# Tuning a minibinder against fruit fly oligoribonuclease

The target is a probable oligoribonuclease from Drosophila melanogaster. Its binding site combines a long helix near the N-terminus with a neighboring patch of helices, strand and loop.

Target sequence: MLAHLRRVGLSLNRQIRSHIAFNSNDRMSSTCGLDTDIVWMDLEMTGLDIEKDKILEVACIITDQDLNVKSEGPCFAINHPQEVYDSMNEWCMKHHYNSGLIDRCKSSDVNLEEASNLVLSYLEKNIPKRACPLGGNSVYTDRLFIMKFMPLVDAYLHYRIVDVSTIKELAKRWHPAILDSAPKKSFTHRSLDDIRESIKELAYYKANLFK

Starting binder, 94 residues in four helices: GPTRAEIKRRFRRFMKPYVDESLMRALERVLDEYLDLTLEEQREVRKEFKEEVRRQRRAGEISREQFVVYKAFLAWMIQLNYEMAEDEKRRRRQ

Backbone model:
Amino acid sequence: MLAHLRRVGLSLNRQIRSHIAFNSNDRMSSTCGLDTDIVWMDLEMTGLDIEKDKILEVACIITDQDLNVKSEGPCFAINHPQEVYDSMNEWCMKHHYNSGLIDRCKSSDVNLEEASNLVLSYLEKNIPKRACPLGGNSVYTDRLFIMKFMPLVDAYLHYRIVDVSTIKELAKRWHPAILDSAPKKSFTHRSLDDIRESIKELAYYKANLFK
Amino acid sequence: GPTRAEIKRRFRRFMKPYVDESLMRALERVLDEYLDLTLEEQREVRKEFKEEVRRQRRAGEISREQFVVYKAFLAWMIQLNYEMAEDEKRRRRQ
């Protein structure tokens, strides 16, 4: 029984070392990456105060310029010391415990530094350096947290953002009937699903506002 | 709960950014052996593997690319076990 368990672990280690060591002398070439691609990210946080709050989950998807999904990337709950979870206000605490996010964070083997490295590796394999903007809804807030907590990810992205919420605010002011006809967002507790909904929202605006 | 085929499709989608096709096929074979274990045995495999990765990193025997693949695979296995435990809780209520 114990020898069988070690065989599984040793097989995993052997496969990774044999395959990656053979290819480790060169960086991966991105054959699909264009500067017109958009990197979509969504963060779950303990709150919105950049001075005290922490990142609990990060998810990432890449689309082309026409909003077709090119790659579904990582989604990681991030492990923190207990006091980080205890620091949340009552609404955040109730929300994140009810969604199961805090349990996923406590079960996670990924800390913040490791999550940053996993996201960075994903971007390095899929987009050109410093070329693609960050997309999302109200993504300015996510960008602030990425700048503070994942600075190598921030540095890999273009400095501009594609904030769907900005387009929504303009539609509210200039084309309210089109906004009123937009597909309603479903209620979700998963960061990847929130990204997919943001992509669908921008696709709606592309088809109806940018003709 | 999900079928083994569904688990392997989710695994492939998750790991695709980190590994080429050759390594993907090798990892899928290891995943099959892992899925044949009990949940407690799976936990012990993850614990043992985590300690080996830590030892390799401390000894300078692991590249950054290797480390990323190890951590992605571990993160995926942990998430799967969380979901299976949540599904079992739901079945017991029914």

All structures and outcomes here come from computation, and none has been measured in an experiment.

Binder helices 2, 3 and 4 meet the target's N-terminal helix along Leu5, Leu12, Ile16 and Ile20. Helix 4 also reaches the target's Asp109, Glu114 and Leu118, while helix 1 lies against its Phe76 and Tyr122. Each variant is compared with the parent sequence, the best design so far, and its changes carry forward only if it ranks higher.

## Gln66Trp

Given Gln66Trp, the binder is predicted to bind worse. Gln66, on helix 4, rests against the target's Ile16 and Ile20. Tryptophan is hydrophobic like those neighbors but may be too bulky for the space. The variant has no reliable pose to confirm this.

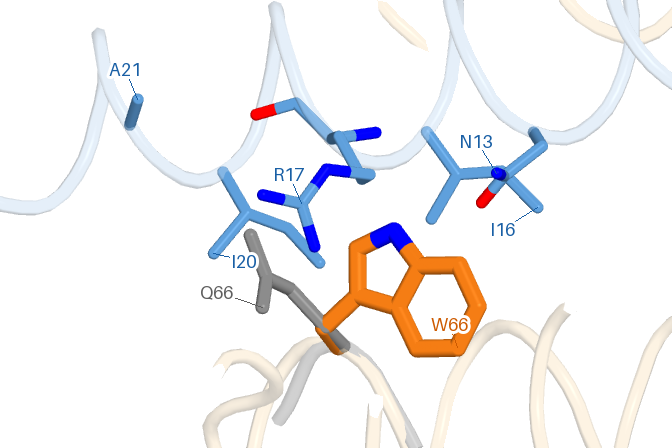
Gln66Trp near target Ile16, Arg17 and Ile20, with the old side chain gray, the new one orange and target residues blue. Each close-up shows one of several predicted models, with close polar atoms joined by dashes; the text counts only contacts that most of the models share.

## Val30Leu and Ile78Lys

The affinity of the Val30Leu and Ile78Lys variant is estimated to be lower than the parent's. Val30 on helix 2 touches target Ser11 and Leu12, and Ile78 on helix 4 touches target Ser107. Extra bulk or the new charge could be responsible, but the new contacts are uncertain.

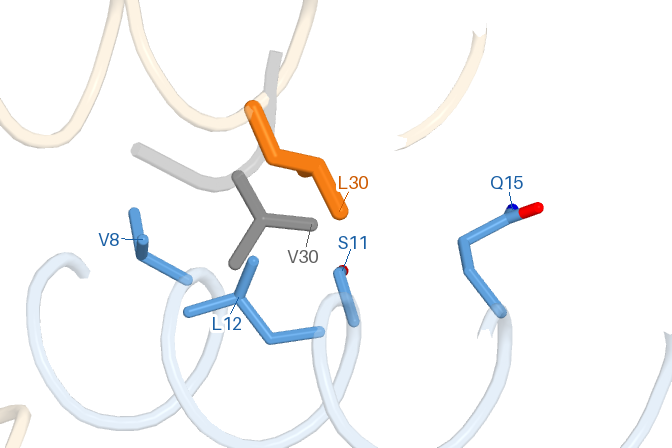
Val30Leu beside target Val8, Ser11, Leu12 and Gln15.

## Val30Ser and Gln66Met

In the prediction, Val30Ser with Gln66Met seems to bind less strongly than the parent. Serine puts a polar group where valine met target Leu12, while methionine replaces an amide beside target Ile16 and Ile20. Without a dependable pose, neither change can be singled out.

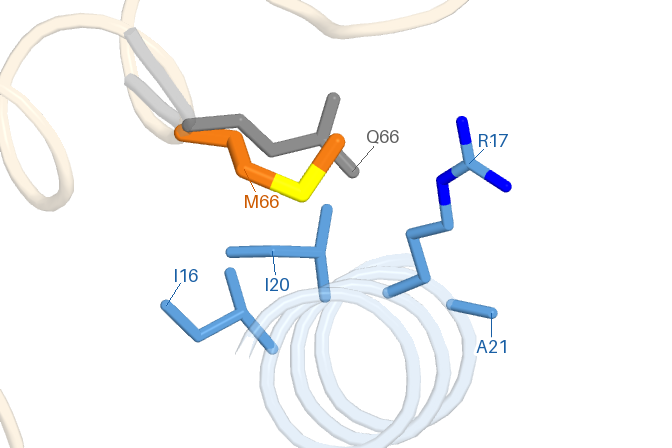
Gln66Met beside target Ile16, Arg17 and Ile20.

## Tyr82Asp

Think of Tyr82Asp as a predicted downgrade to binding. Tyr82 on helix 4 lies against target Asp103 and Arg104. Aspartate gives up the broad ring and might repel that Asp103, though the variant cannot be placed with confidence.

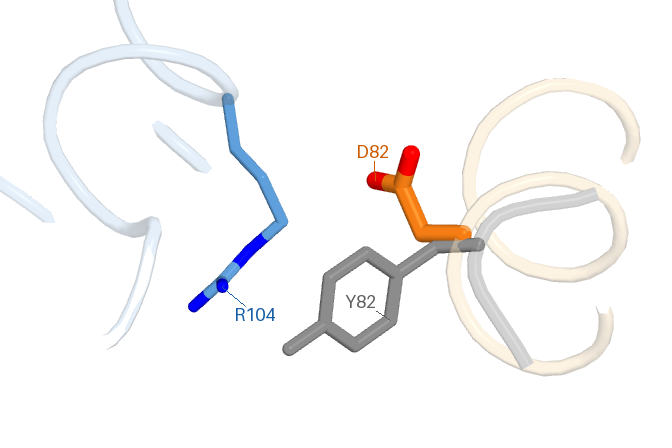
Tyr82Asp near target Arg104, with the old binder laid onto the new pose.

## Tyr18Phe and Glu65Asp

Set against the parent, Tyr18Phe with Glu65Asp shows inferior computed binding. Tyr18 on helix 1 touches target Leu118 and hydrogen-bonds to its backbone, using a hydroxyl that phenylalanine lacks. Glu65 on helix 4 reaches target Ile20, and aspartate is shorter. Either loss could matter, and the new pose is unresolved.

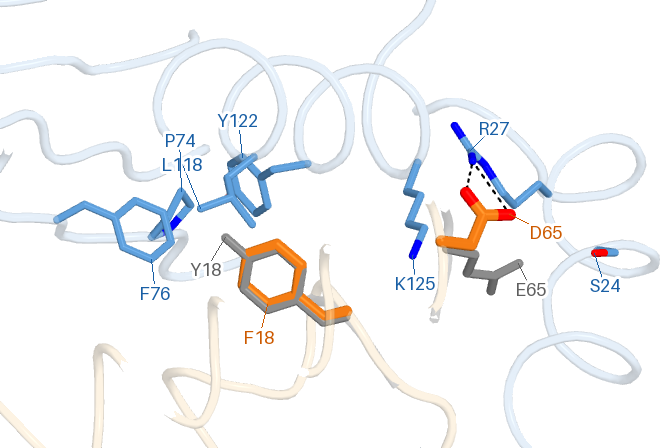
Tyr18Phe and Glu65Asp with target Arg27, Leu118, Tyr122 and Lys125.

## Glu61Asp

Relative to the parent, Glu61Asp leaves the predicted association about the same. This loop residue hydrogen-bonds to target Arg17 through its own backbone, so the bond survives the swap. Aspartate adds a salt bridge to that arginine, but binder Leu23 and Glu65 lose contact with target Ile20, perhaps cancelling the gain.

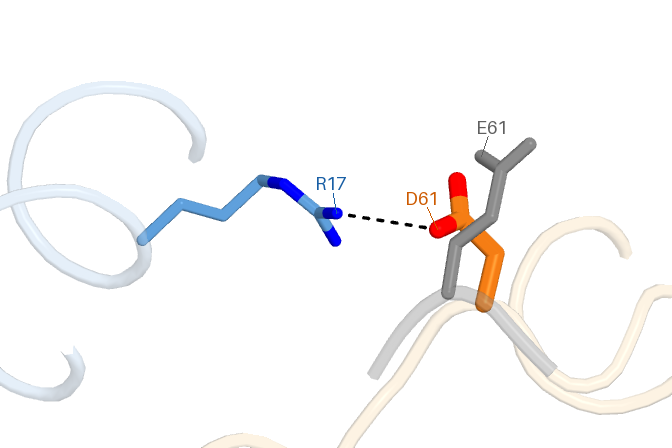
Glu61Asp beside target Arg17.

## Val45Phe and Glu65Trp

With Val45Phe and Glu65Trp, the binder is expected to bind worse. Val45 on helix 3 meets target Leu5, and Glu65 meets target Ile20. Large rings may crowd either end of that target helix, although no trustworthy structure emerges to show it.

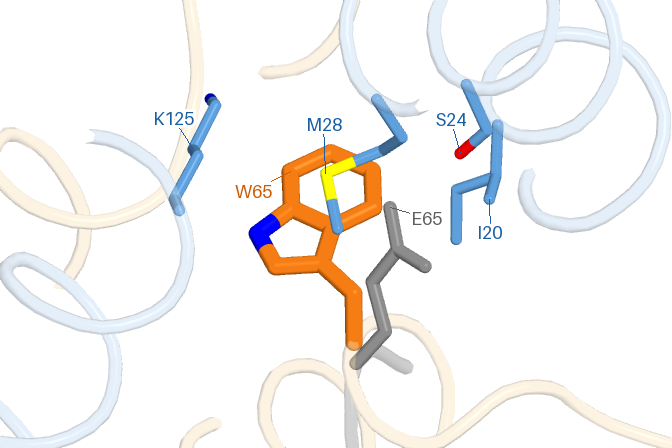
Glu65Trp among target Ile20, Ser24, Met28 and Lys125.

## Glu48Phe and Gln56Tyr

Affinity with Glu48Phe and Gln56Tyr is estimated to be close to the parent's. On helix 3, Phe48 settles against target Leu5 and Arg6, which glutamate only grazed. Tyr56 keeps glutamine's hydrogen bond to target Asn13 but trades the one to Arg17 for packing. Meanwhile, binder Lys50 loses its salt bridge to target Asp109, so gains and losses may balance.

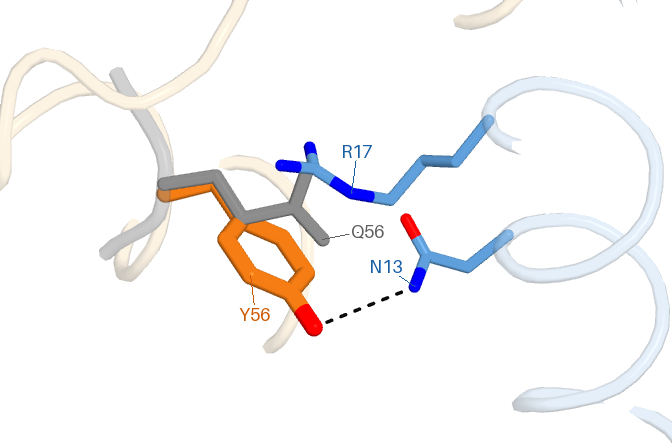
Gln56Tyr beside target Asn13 and Arg17.

## Glu65Ala and Val68Pro

As modelled, Glu65Ala with Val68Pro appears to bind less strongly. Alanine shortens the side chain that touched target Ile20, and proline replaces a valine resting on target Leu118 and Ser121. Proline cannot donate a backbone hydrogen bond and may distort helix 4, but the pose is too uncertain to tell.

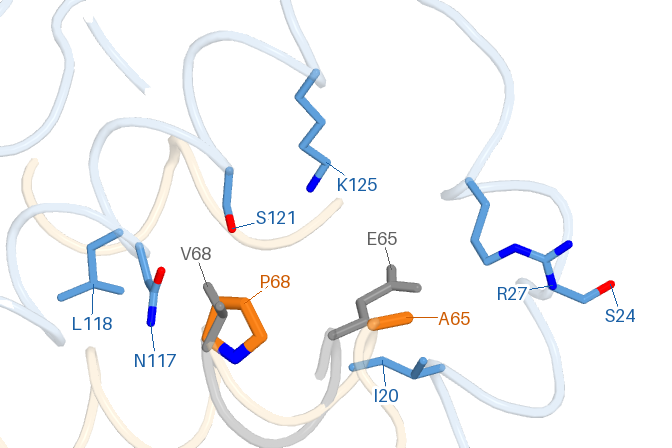
Glu65Ala and Val68Pro with target Ile20, Leu118 and Ser121.

## Glu41Leu and Glu65Val

Glu41Leu with Glu65Val amounts to a step down in predicted binding. Glu41 on helix 3 contacts target Met1 and Leu5, and Glu65 contacts target Ile20. Hydrophobic replacements look compatible with such partners, yet no reliable pose results, and the old contacts do not explain why.

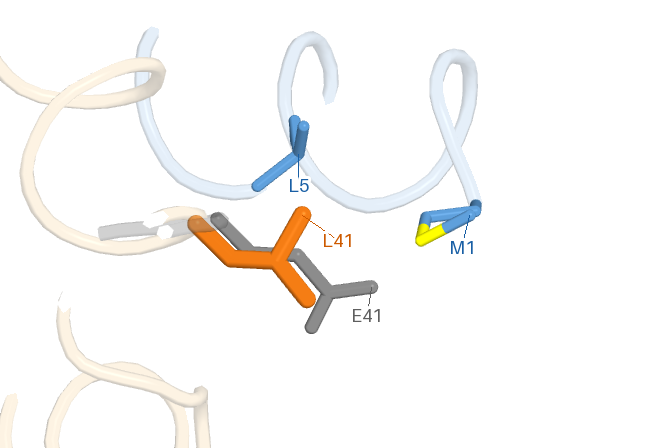
Glu41Leu beside target Met1 and Leu5.

## Glu48Met and Lys71Leu

Compared with the parent, still the starting design, Glu48Met with Lys71Leu has superior predicted binding. Met48 only brushes target Arg6. On helix 4, Lys71 formed salt bridges with target Asp109 and Glu114, whereas leucine lies against Glu114 and Leu118.

Binder Arg54 now bonds to the target's Asp109 backbone and pairs with its Glu114, which may make the lysine dispensable. Neither change is tested alone, and both enter the parent sequence.

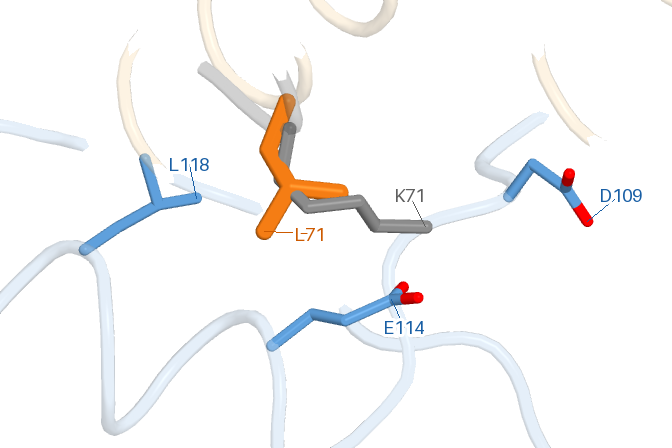
Lys71Leu among target Asp109, Glu114 and Leu118.

## Glu41Tyr and Ile62Glu

Relative to the new parent, Glu41Tyr with Ile62Glu greatly weakens the modelled association. Glu41 hydrogen-bonds to target His4 and touches Leu5, while the binder's loop residue Ile62 skims target Arg17 and Phe22. A lost bond or an unsettled loop might contribute, but the variant's contacts cannot be assigned.

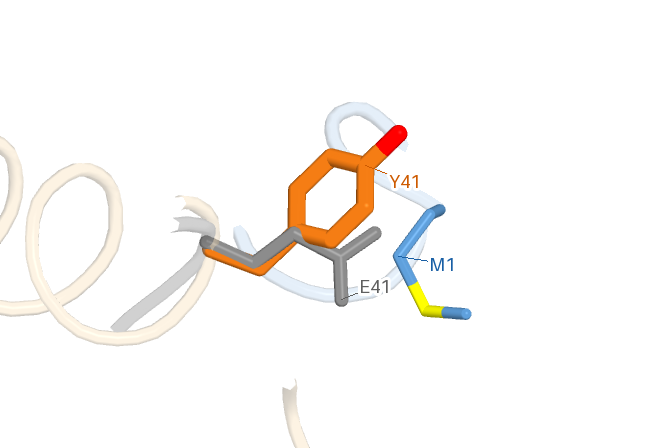
Glu41Tyr near target Met1, with the old binder laid onto the new pose.

## Tyr18Val

If the binder is given Tyr18Val, it is predicted to bind far worse. Tyr18 rests on target Leu118 in the parent, and with valine no convincing pose remains. The short, branched side chain probably cannot span the gap that the ring fills, suggesting that this tyrosine anchors helix 1.

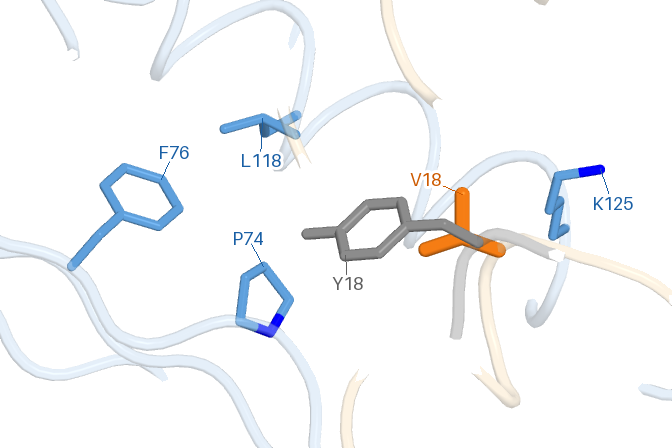
Tyr18Val with target Pro74, Phe76, Leu118 and Lys125.

## Tyr34Leu

The Tyr34Leu variant's affinity is estimated to be higher than the parent's. Tyr34 on helix 2 has no consistent contact with the target, while leucine packs against target Val8, a plausible match between aliphatic side chains. Binder Arg46 also gains a salt bridge to target Asp109. Leu34 joins the parent sequence.

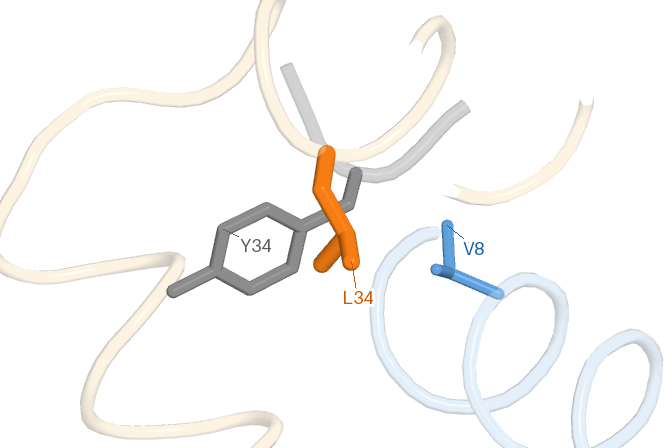
Tyr34Leu beside target Val8.

## Gln66Val and Ile78Ser

It seems from the prediction that Gln66Val with Ile78Ser binds far more strongly than the parent. Val66 keeps contact with target Ile20, though it loses glutamine's bond to that residue's backbone and its contact with Ile16. Ser78 touches target Ser108 and Asp109, as isoleucine did, and adds a hydrogen bond to the Asp109 backbone. Elsewhere, binder Leu27 reaches target Ile16.

A compact hydrophobic residue may suit the target's helix, and a small hydroxyl its polar loop. Their contributions cannot be separated, and both carry forward.

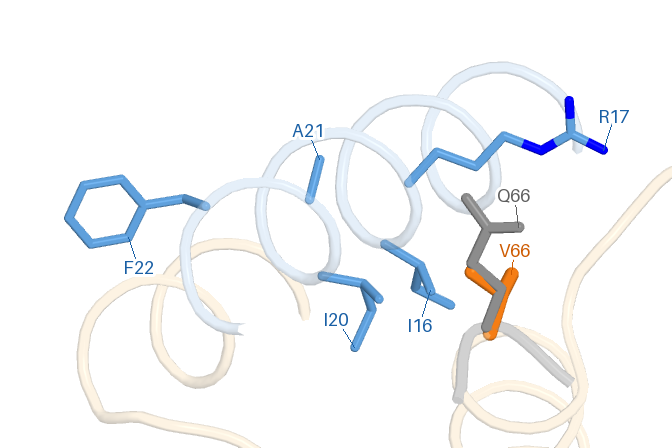
Gln66Val beside target Ile16, Arg17 and Ile20.

## Ser22Ala

Think of Ser22Ala as neutral for predicted binding. Both serine and alanine at this helix 2 position make only glancing contact with target His19, so the hydroxyl appears to contribute little. The parent sequence stays as it is.

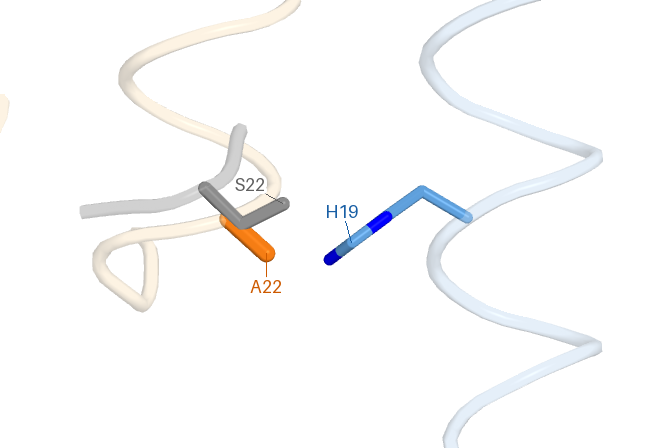
Ser22Ala beside target His19.

## Arg64Asn and Val68Tyr

Against the parent, Arg64Asn with Val68Tyr comes out inferior in computed binding. On helix 4, Asn64 loses arginine's salt bridge to target Glu124. Tyr68 keeps valine's contacts with target Asn117 and Ser121 and adds Leu118, but binder Arg54 loses its links to target Asp109 and Glu114. The added packing may not repay the lost polar interactions.

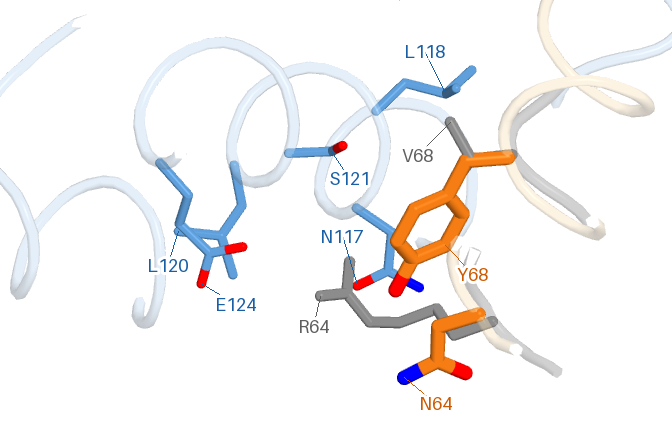
Val68Tyr and Arg64Asn with target Asn117, Leu118, Ser121 and Glu124.

## Ser22Ala and Tyr70Ser

Relative to the parent, Ser22Ala with Tyr70Ser strengthens the predicted association. Ala22 still only grazes target His19 and is neutral alone, which points to Tyr70Ser on helix 4. Tyrosine hydrogen-bonded to target Asn13 and lay against Ile16, whereas serine hardly reaches the target.

However, binder Gln56 now bonds to target Asn13, and the backbone of binder Glu61 to target Arg17. Removing the ring may let these neighbors settle into place. Both changes are kept.

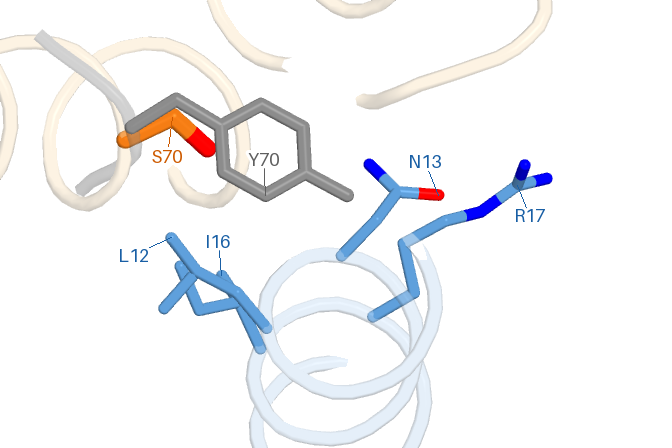
Tyr70Ser with target Leu12, Asn13, Ile16 and Arg17.

## What this target wants

The best design is this last variant, predicted to bind far better than the start. It carries Ser22Ala, Tyr34Leu, Glu48Met, Gln66Val, Tyr70Ser, Lys71Leu and Ile78Ser.

Final sequence: GPTRAEIKRRFRRFMKPYVDEALMRALERVLDELLDLTLEEQREVRKMFKEEVRRQRRAGEISREVFVVSLAFLAWMSQLNYEMAEDEKRRRRQ

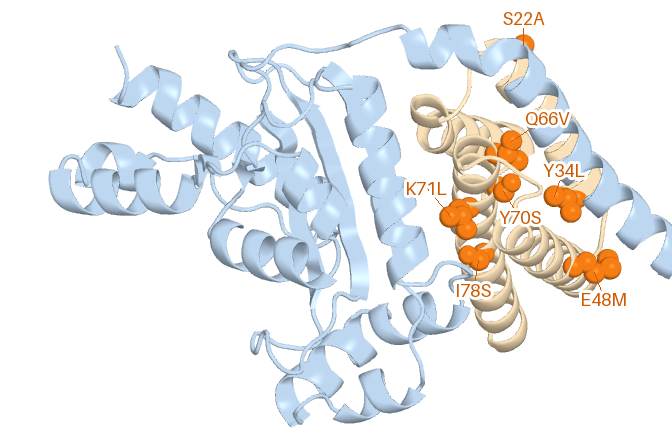
The final complex, with the target pale blue, the binder pale orange and side chains that differ from the start as orange spheres.

The predictions favor a hydrophobic face along the target's N-terminal helix, built largely from modest aliphatic side chains. Binder Val45 meets target Leu5, Leu34 meets Val8, and Val66 and Val69 cover Ile16 and Ile20, while binder Val30, Phe49 and Phe73 surround target Leu12. A small residue is preferred at binder position 70.

On the neighboring patch, they favor tyrosines at binder positions 18 and 82, against target Leu118 and Arg104 respectively. Binder Leu71 and Ser78 also fit there, though each arrives with another change. The target's acidic Asp109, Glu114 and Glu124 are matched by the binder's basic Arg46, Lys50, Arg54 and Arg64.

In the binder, the predictions disfavor valine at 18, aspartate at 82 and tryptophan at 66. Changes at 30, 41, 45, 62, 64, 65 and 68 appear only in losing pairs, so keeping those residues is the cautious choice, even though their individual effects remain unknown.